Nanobody edits against a HicB family antitoxin

The target is a HicB family antitoxin from a type II toxin-antitoxin system of Verrucomicrobiota, possibly just one domain of it.

Target sequence: MKTIHAVFQNDGEWFIARCLDLPVTTQGKTLAAAKKNLQEAVELYLETWGKSKKFRPAREVYLTSMEVSG

Starting nanobody (VHH) sequence: QVQLQESGGGLVQPGGSLRLSCAASGFTISGSTMNWVRQAPGEGREWVSSIFVESNYKYYADSVKGRFTIARDNVKNTLYLLMDSLKSDDTAVYYCARGRPNFIFGLVGLDSWGQGTQVTVSS

Predicted complex (target, then binder):
């Protein structure tokens, strides 16, 4: 079992799920669908990618907002 | 039955532009994830760009971001790659490929490929 980190974005009609640790992106019409799709995609990627490539997920991930001039 | 046909490649000078086309038949691209992949002589395949066609979300490799644009025409069932500011490093055979719906995996899960179109960037 491996832990991965993901960001989910909603544009009103679709949820986009982007894995932070691997080059995998999925979409779904609900958050639950996008999340399920991401899990399936990551598992397939790891199966196809095999043991020949290193997988090093981040230990901690922080998401924040900041104000900038403009 | 599923077929993808690329066109629009050619010889161009550095800094030039090209538009690649990929005509699809045997399926409707609007429900698919569509991809551009390239392969330089003697090298492995490199993912270039992908699109979730229905939602119109577009993704690019860092090496082409800002210079290439993936697009589609649902009426013509055709995928495009608009390439600007071309460099010699962009010389390759460019392939159109279909991915699994709702999934972008780089080179993983591409189930249908075109024949490729040659892009050559040289002075």
């Amino acid at each position: 079992m491996k832990t991965i980190h993901a960001v989910f974005q909603n544009d009103g009609e679709w949820f986009i799920a982007r894995c932070l640790d691997l080059p995998v992106t999925t979409q779904g019409k609900t958050l639950a669908a996008a999340k399920k799709n991401l899990q399936e995609a990551v598992e397939l990627y790891l199966e196809t990618w095999g043991k020949s490539k290193k997988f090093r997920p981040a230990r901690e991930v922080y998401l924040t907002s900041m104000e900038v001039s403009g | 039955q599923v077929q993808l046909q690329e066109s629009g490649g050619g010889l161009v000078q550095p800094g030039g532009s090209l538009r690649l086309s990929c005509a699809a038949s045997g399926f409707t691209i609007s429900g698919s994830t569509m991809n551009w992949v390239r392969q330089a002589p003697g090298e492995g395949r490199e993912w270039v760009s992908s699109i979730f066609v229905e939602s119109n979300y577009k993704y690019y490799a860092d090496s082409v971001k800002g210079r290439f644009t993936i697009a589609r025409d649902n009426v013509k069932n055709t995928l495009y790659l608009l390439m600007d500011s071309l460099k010699s490093d962009d010389t390759a055979v460019y392939y159109c490929a279909r991915g699994r719906p709702n999934f972008i995996f780089g080179l993983v899960g591409l189930d249908s490929w075109g024949q490729g179109t040659q892009v050559t960037v040289s002075s």

The site on the target combines strand residues I16, T25, T26 and Q27, helical residues N37, E40, A41, L44, Y45, T48 and W49, and loop residues D11, W14, P23 and V24. The binder's CDR2 covers the strands and the target's D11 and W14, while CDR3 pairs with a strand and reaches the helical surface. Numbering is sequential along each chain and follows no antibody scheme. All structures and outcomes here are computed rather than measured.

Is the F52->Y + I104->H variant predicted to be a better binder than the start? No, it is predicted to be worse. Binder F52 rests against target I16, T25, T26 and Q27, and binder I104 shares a backbone hydrogen bond with target T25. The variant cannot be placed reliably. Added polarity may suit these positions poorly, but the two edits cannot be judged separately.

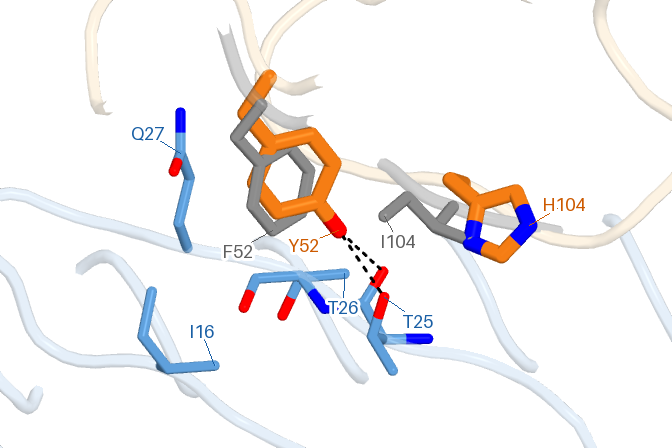
F52->Y + I104->H near target I16, T25, T26 and Q27, with old side chains gray, new ones orange and target residues blue. Here and below, any dashes link polar atoms that lie close in one sampled model; a bond that most other predictions lack is treated as absent in the text.

Is E54->F + S55->F predicted to harm or help the complex? It harms it. Both original residues touch target W14, and binder S55 also hydrogen-bonds to target Q27. Phenylalanine has no hydroxyl for that bond, which may contribute, though the new contacts are uncertain. The start remains the running best.

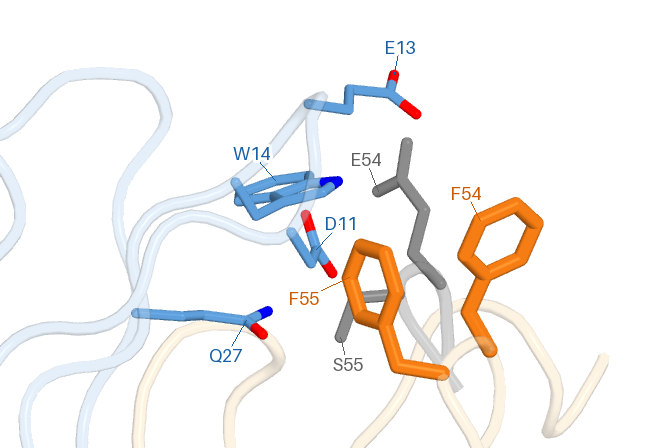
E54->F + S55->F with target D11, E13, W14 and Q27.

Relative to the running best, would F103->Q be expected to raise or lower binding? Raise it, most likely. The phenylalanine lies against target T26, N37 and A41. Glutamine keeps T26 and A41 and hydrogen-bonds to the backbone of N37, suggesting that an amide suits this partly polar spot better than a ring. Binder F52 loses its contact with target I16, yet the variant becomes the running best.

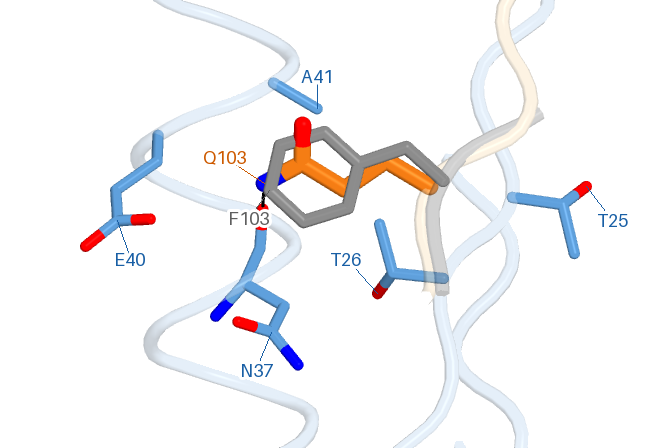
F103->Q with target T26, N37, E40 and A41.

Judge the F52->I + S55->I variant: does predicted binding drop? Yes, sharply. The edits remove the ring lying over target T25, T26 and Q27 and the hydroxyl bonded to Q27. No dependable complex emerges, and either loss could be responsible.

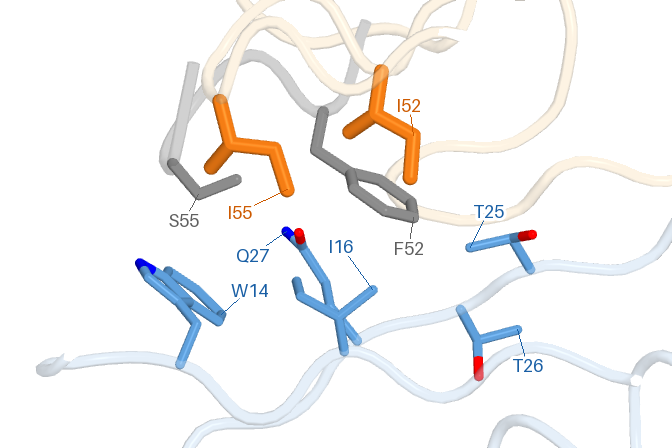
F52->I + S55->I with target W14, T25, T26 and Q27.

Is modelled binding preserved, improved or reduced following E54->M + V108->I? Improved. Methionine touches target W14 as glutamate did, while binder position 108 keeps target L44 and Y45 and trades W49 for T48. A nonpolar chain may suit the tryptophan, and an extra carbon may fit the helical surface better, but this step isolates neither effect. Both edits are carried forward.

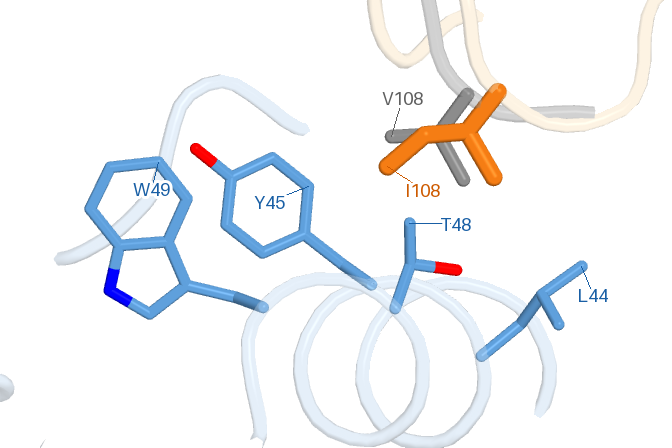
V108->I with target L44, Y45, T48 and W49.

Is the S55->L variant predicted to be the better binder here? No, it is predicted to be far worse. Serine sits against target W14 while hydrogen-bonding to Q27, and with leucine the binder finds no trustworthy placement. This single edit suggests that the position needs small size, a hydroxyl or both.

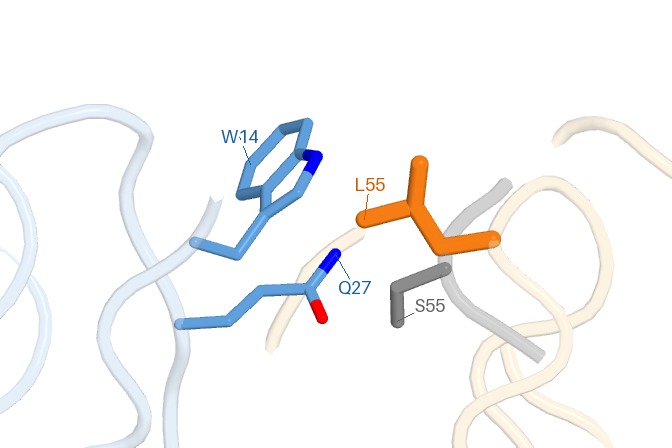
S55->L beside target W14 and Q27.

Is M54->R expected to be harmful or helpful to the complex? Neither; it is roughly neutral. Arginine keeps the contact with target W14, and binder I108 gains one with target W49. Glutamate, methionine and arginine all reach W14, so that contact seems to accept flexible chains of differing charge. The running best keeps M54.

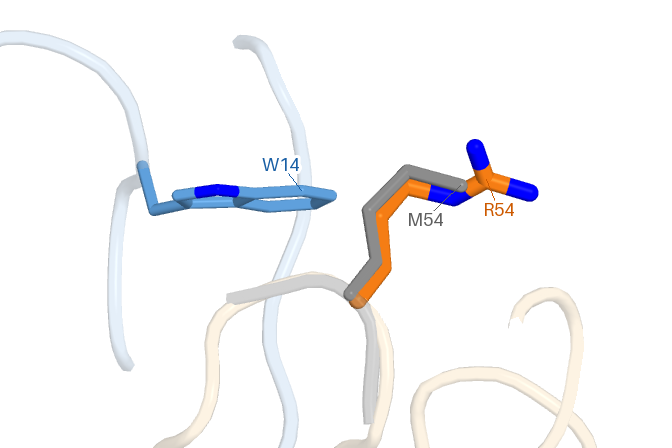
M54->R beside target W14.

Would F52->I + I108->E be expected to raise or lower binding relative to the running best? Lower it, most likely by a wide margin. Binder F52 covers target T25 through Q27, and binder I108 meets target L44, Y45 and T48. The new arrangement is unresolved; losing the ring and bringing a charge to a largely nonpolar patch are both plausible costs.

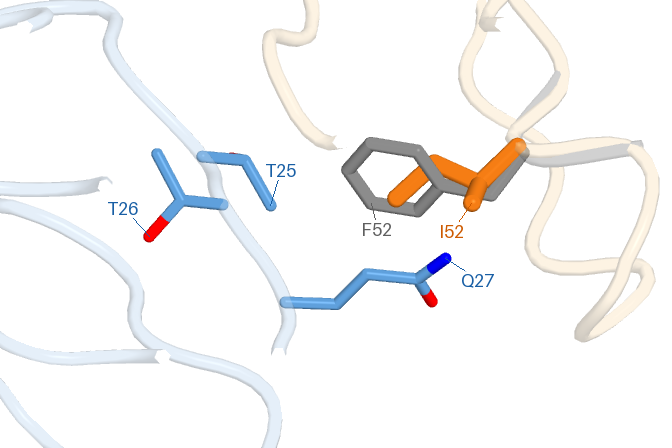
F52->I with target T25, T26 and Q27, the variant laid onto the earlier design's pose.

Judge the S55->Y variant: does computed binding drop? Yes, steeply. Serine's contacts with target W14 and Q27 give way to an uncertain complex. Tyrosine also has a hydroxyl, but at the far end of a ring, where it probably cannot stand in for serine's.

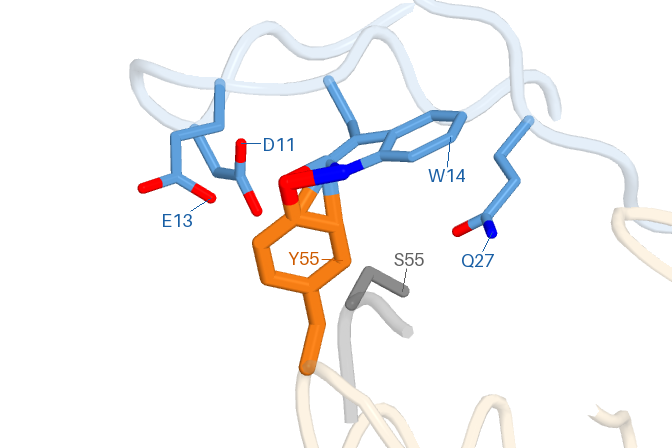
S55->Y with target D11, E13, W14 and Q27.

Is predicted binding preserved, improved or reduced following S55->W? Greatly reduced. Tryptophan could in principle stack with target W14, but no reliable arrangement appears. Every larger residue tried here belongs to a poorer variant, consistent with limited room where serine bonds to target Q27.

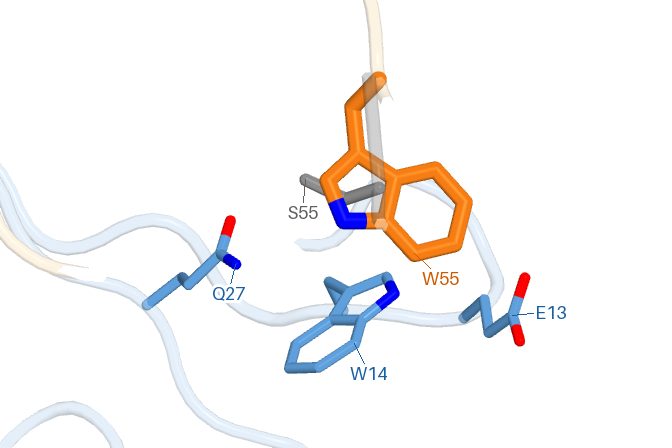
S55->W with target E13, W14 and Q27.

Is the F52->W variant predicted to bind better than the running best? No, much worse. Phenylalanine fits against target T25, T26 and Q27, whereas the tryptophan variant has no well-defined position on the target. Aromatic character alone appears insufficient, and ring size or shape probably matters.

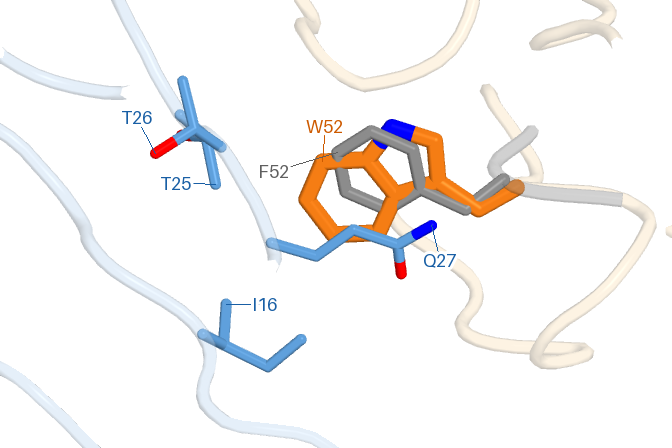
F52->W with target I16, T25, T26 and Q27.

Is Q103->E predicted to be harmful or helpful? Very harmful. Glutamine touches target T26 and A41 and hydrogen-bonds to the backbone of N37. Glutamate has nearly the same shape, but its charged side chain cannot donate a hydrogen bond and might be repelled by target E40. This is an inference, since the variant's contacts cannot be trusted.

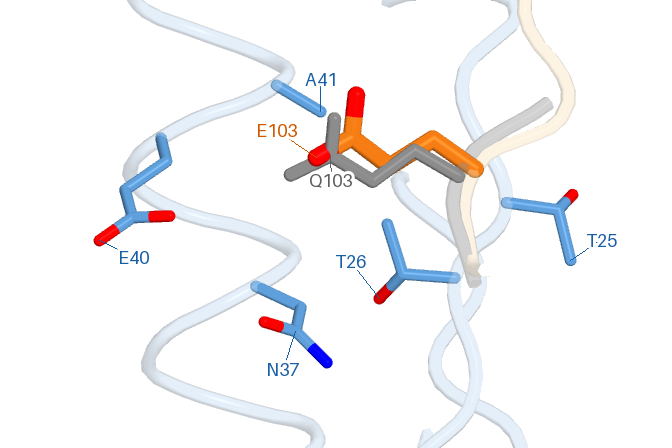
Q103->E with target T26, N37, E40 and A41.

Relative to the running best, would F52->Q + I104->Q be expected to raise or lower binding? Lower it, most likely by a lot. Both original residues meet the target strand at T25, binder F52 through packing and I104 through its backbone. Flexible polar replacements may support that arrangement poorly, but there is no clear complex and no way to divide the blame.

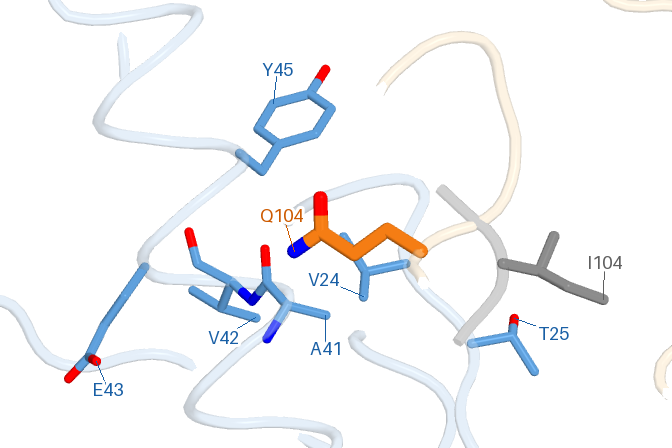
I104->Q with target V24, T25, A41 and Y45, the variant laid onto the earlier design's pose.

Judge the N102->R + I108->A variant: does modelled binding drop? Yes, heavily. Binder N102 holds target Q27 through both backbone and side-chain hydrogen bonds, whereas arginine only grazes target T25 and T26. Alanine touches target W49 in place of L44, Y45 and T48. Binder F105 also gains W49, but binder Q103 loses its bond to target N37. With polar and nonpolar contacts lost together, either edit could account for the drop.

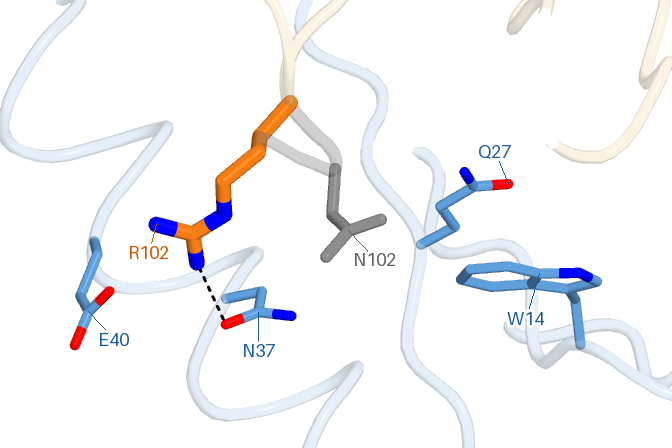
N102->R with target W14, Q27, N37 and E40.

Is computed binding preserved, improved or reduced following Y57->P + F105->Y? Strongly reduced. Binder Y57 hydrogen-bonds to target D11 and leans on D11 and I16, while binder F105 meets target V24, A41, L44 and Y45. Proline removes the ring and may distort CDR2, and tyrosine brings a hydroxyl to a mostly nonpolar patch. The variant's placement is too uncertain to confirm either idea.

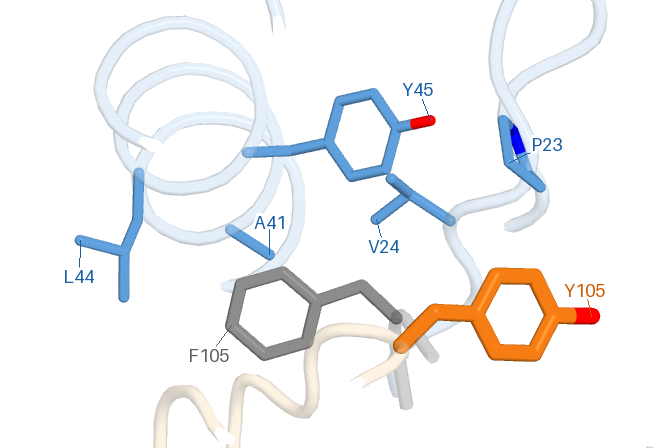
F105->Y with target V24, A41, L44 and Y45.

Is the M54->R + I104->T variant predicted to be the better binder? No, it is predicted to be far worse. Arginine still touches target W14, threonine keeps the backbone bond to target T25 and adds packing there, and binder I108 gains target W49. These contacts do not explain the loss. Because M54->R alone is roughly neutral in the same design, I104->T is the likely cause, by itself or in combination.

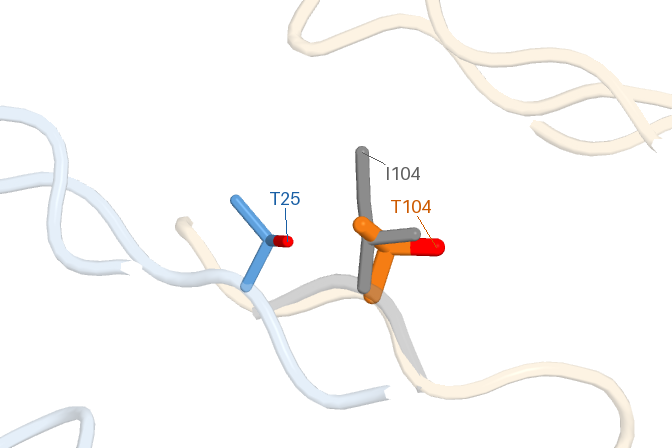
I104->T beside target T25.

Is F105->I expected to be harmful or helpful to the complex? Helpful. Isoleucine keeps target A41 and Y45 while giving up V24 and L44. Binder Q103 now hydrogen-bonds to target E40 instead of the N37 backbone, and binder I108 adds target W49. The smaller side chain may let CDR3 settle more favorably against the helical surface, and the edit is kept.

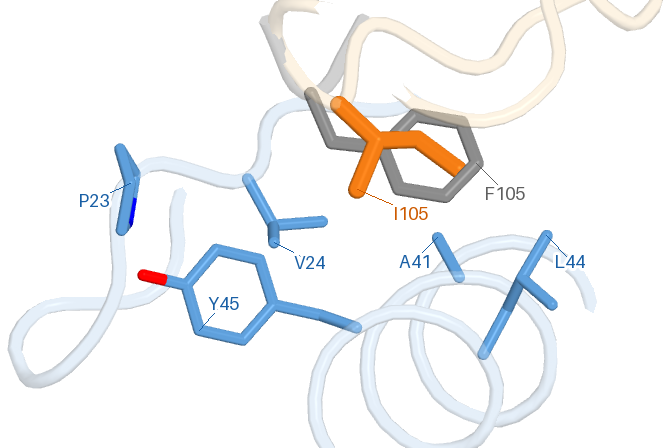
F105->I with target V24, A41, L44 and Y45.

The best design overall carries E54->M + F103->Q + F105->I + V108->I. It is predicted to bind far better than the start, with a confidently modelled interface.

Final sequence: QVQLQESGGGLVQPGGSLRLSCAASGFTISGSTMNWVRQAPGEGREWVSSIFVMSNYKYYADSVKGRFTIARDNVKNTLYLLMDSLKSDDTAVYYCARGRPNQIIGLIGLDSWGQGTQVTVSS

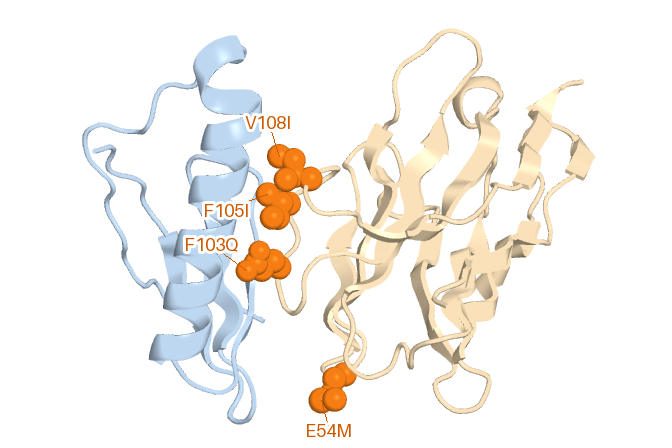
The whole final complex, with the target pale blue, the binder pale orange and side chains that differ from the start as orange spheres.

In the binder's CDR2, the predictions favor phenylalanine at 52 over target T25 through Q27, and a small serine at 55 hydrogen-bonded to Q27. Position 54 accepts methionine or arginine against target W14. Binder Y57 meets target D11 and I16, and binder Y59 meets target T25, though neither is tested alone.

In CDR3, they favor a neutral amide at 103 and isoleucines at 104, 105 and 108, with the evidence for 108 coming only from paired edits. Binder N102 and I104 pair with the target backbone at Q27 and T25, while binder I105 and I108 cover the nonpolar helical surface. Binder R100, never edited, forms a salt bridge with target E40.

The predictions most clearly disfavor bulk at binder position 55, tryptophan at 52 and a negative charge at 103. Paired edits also caution against polar residues at 104, other replacements for F52, glutamate or alanine at 108, and giving up the hydrogen bonds of N102.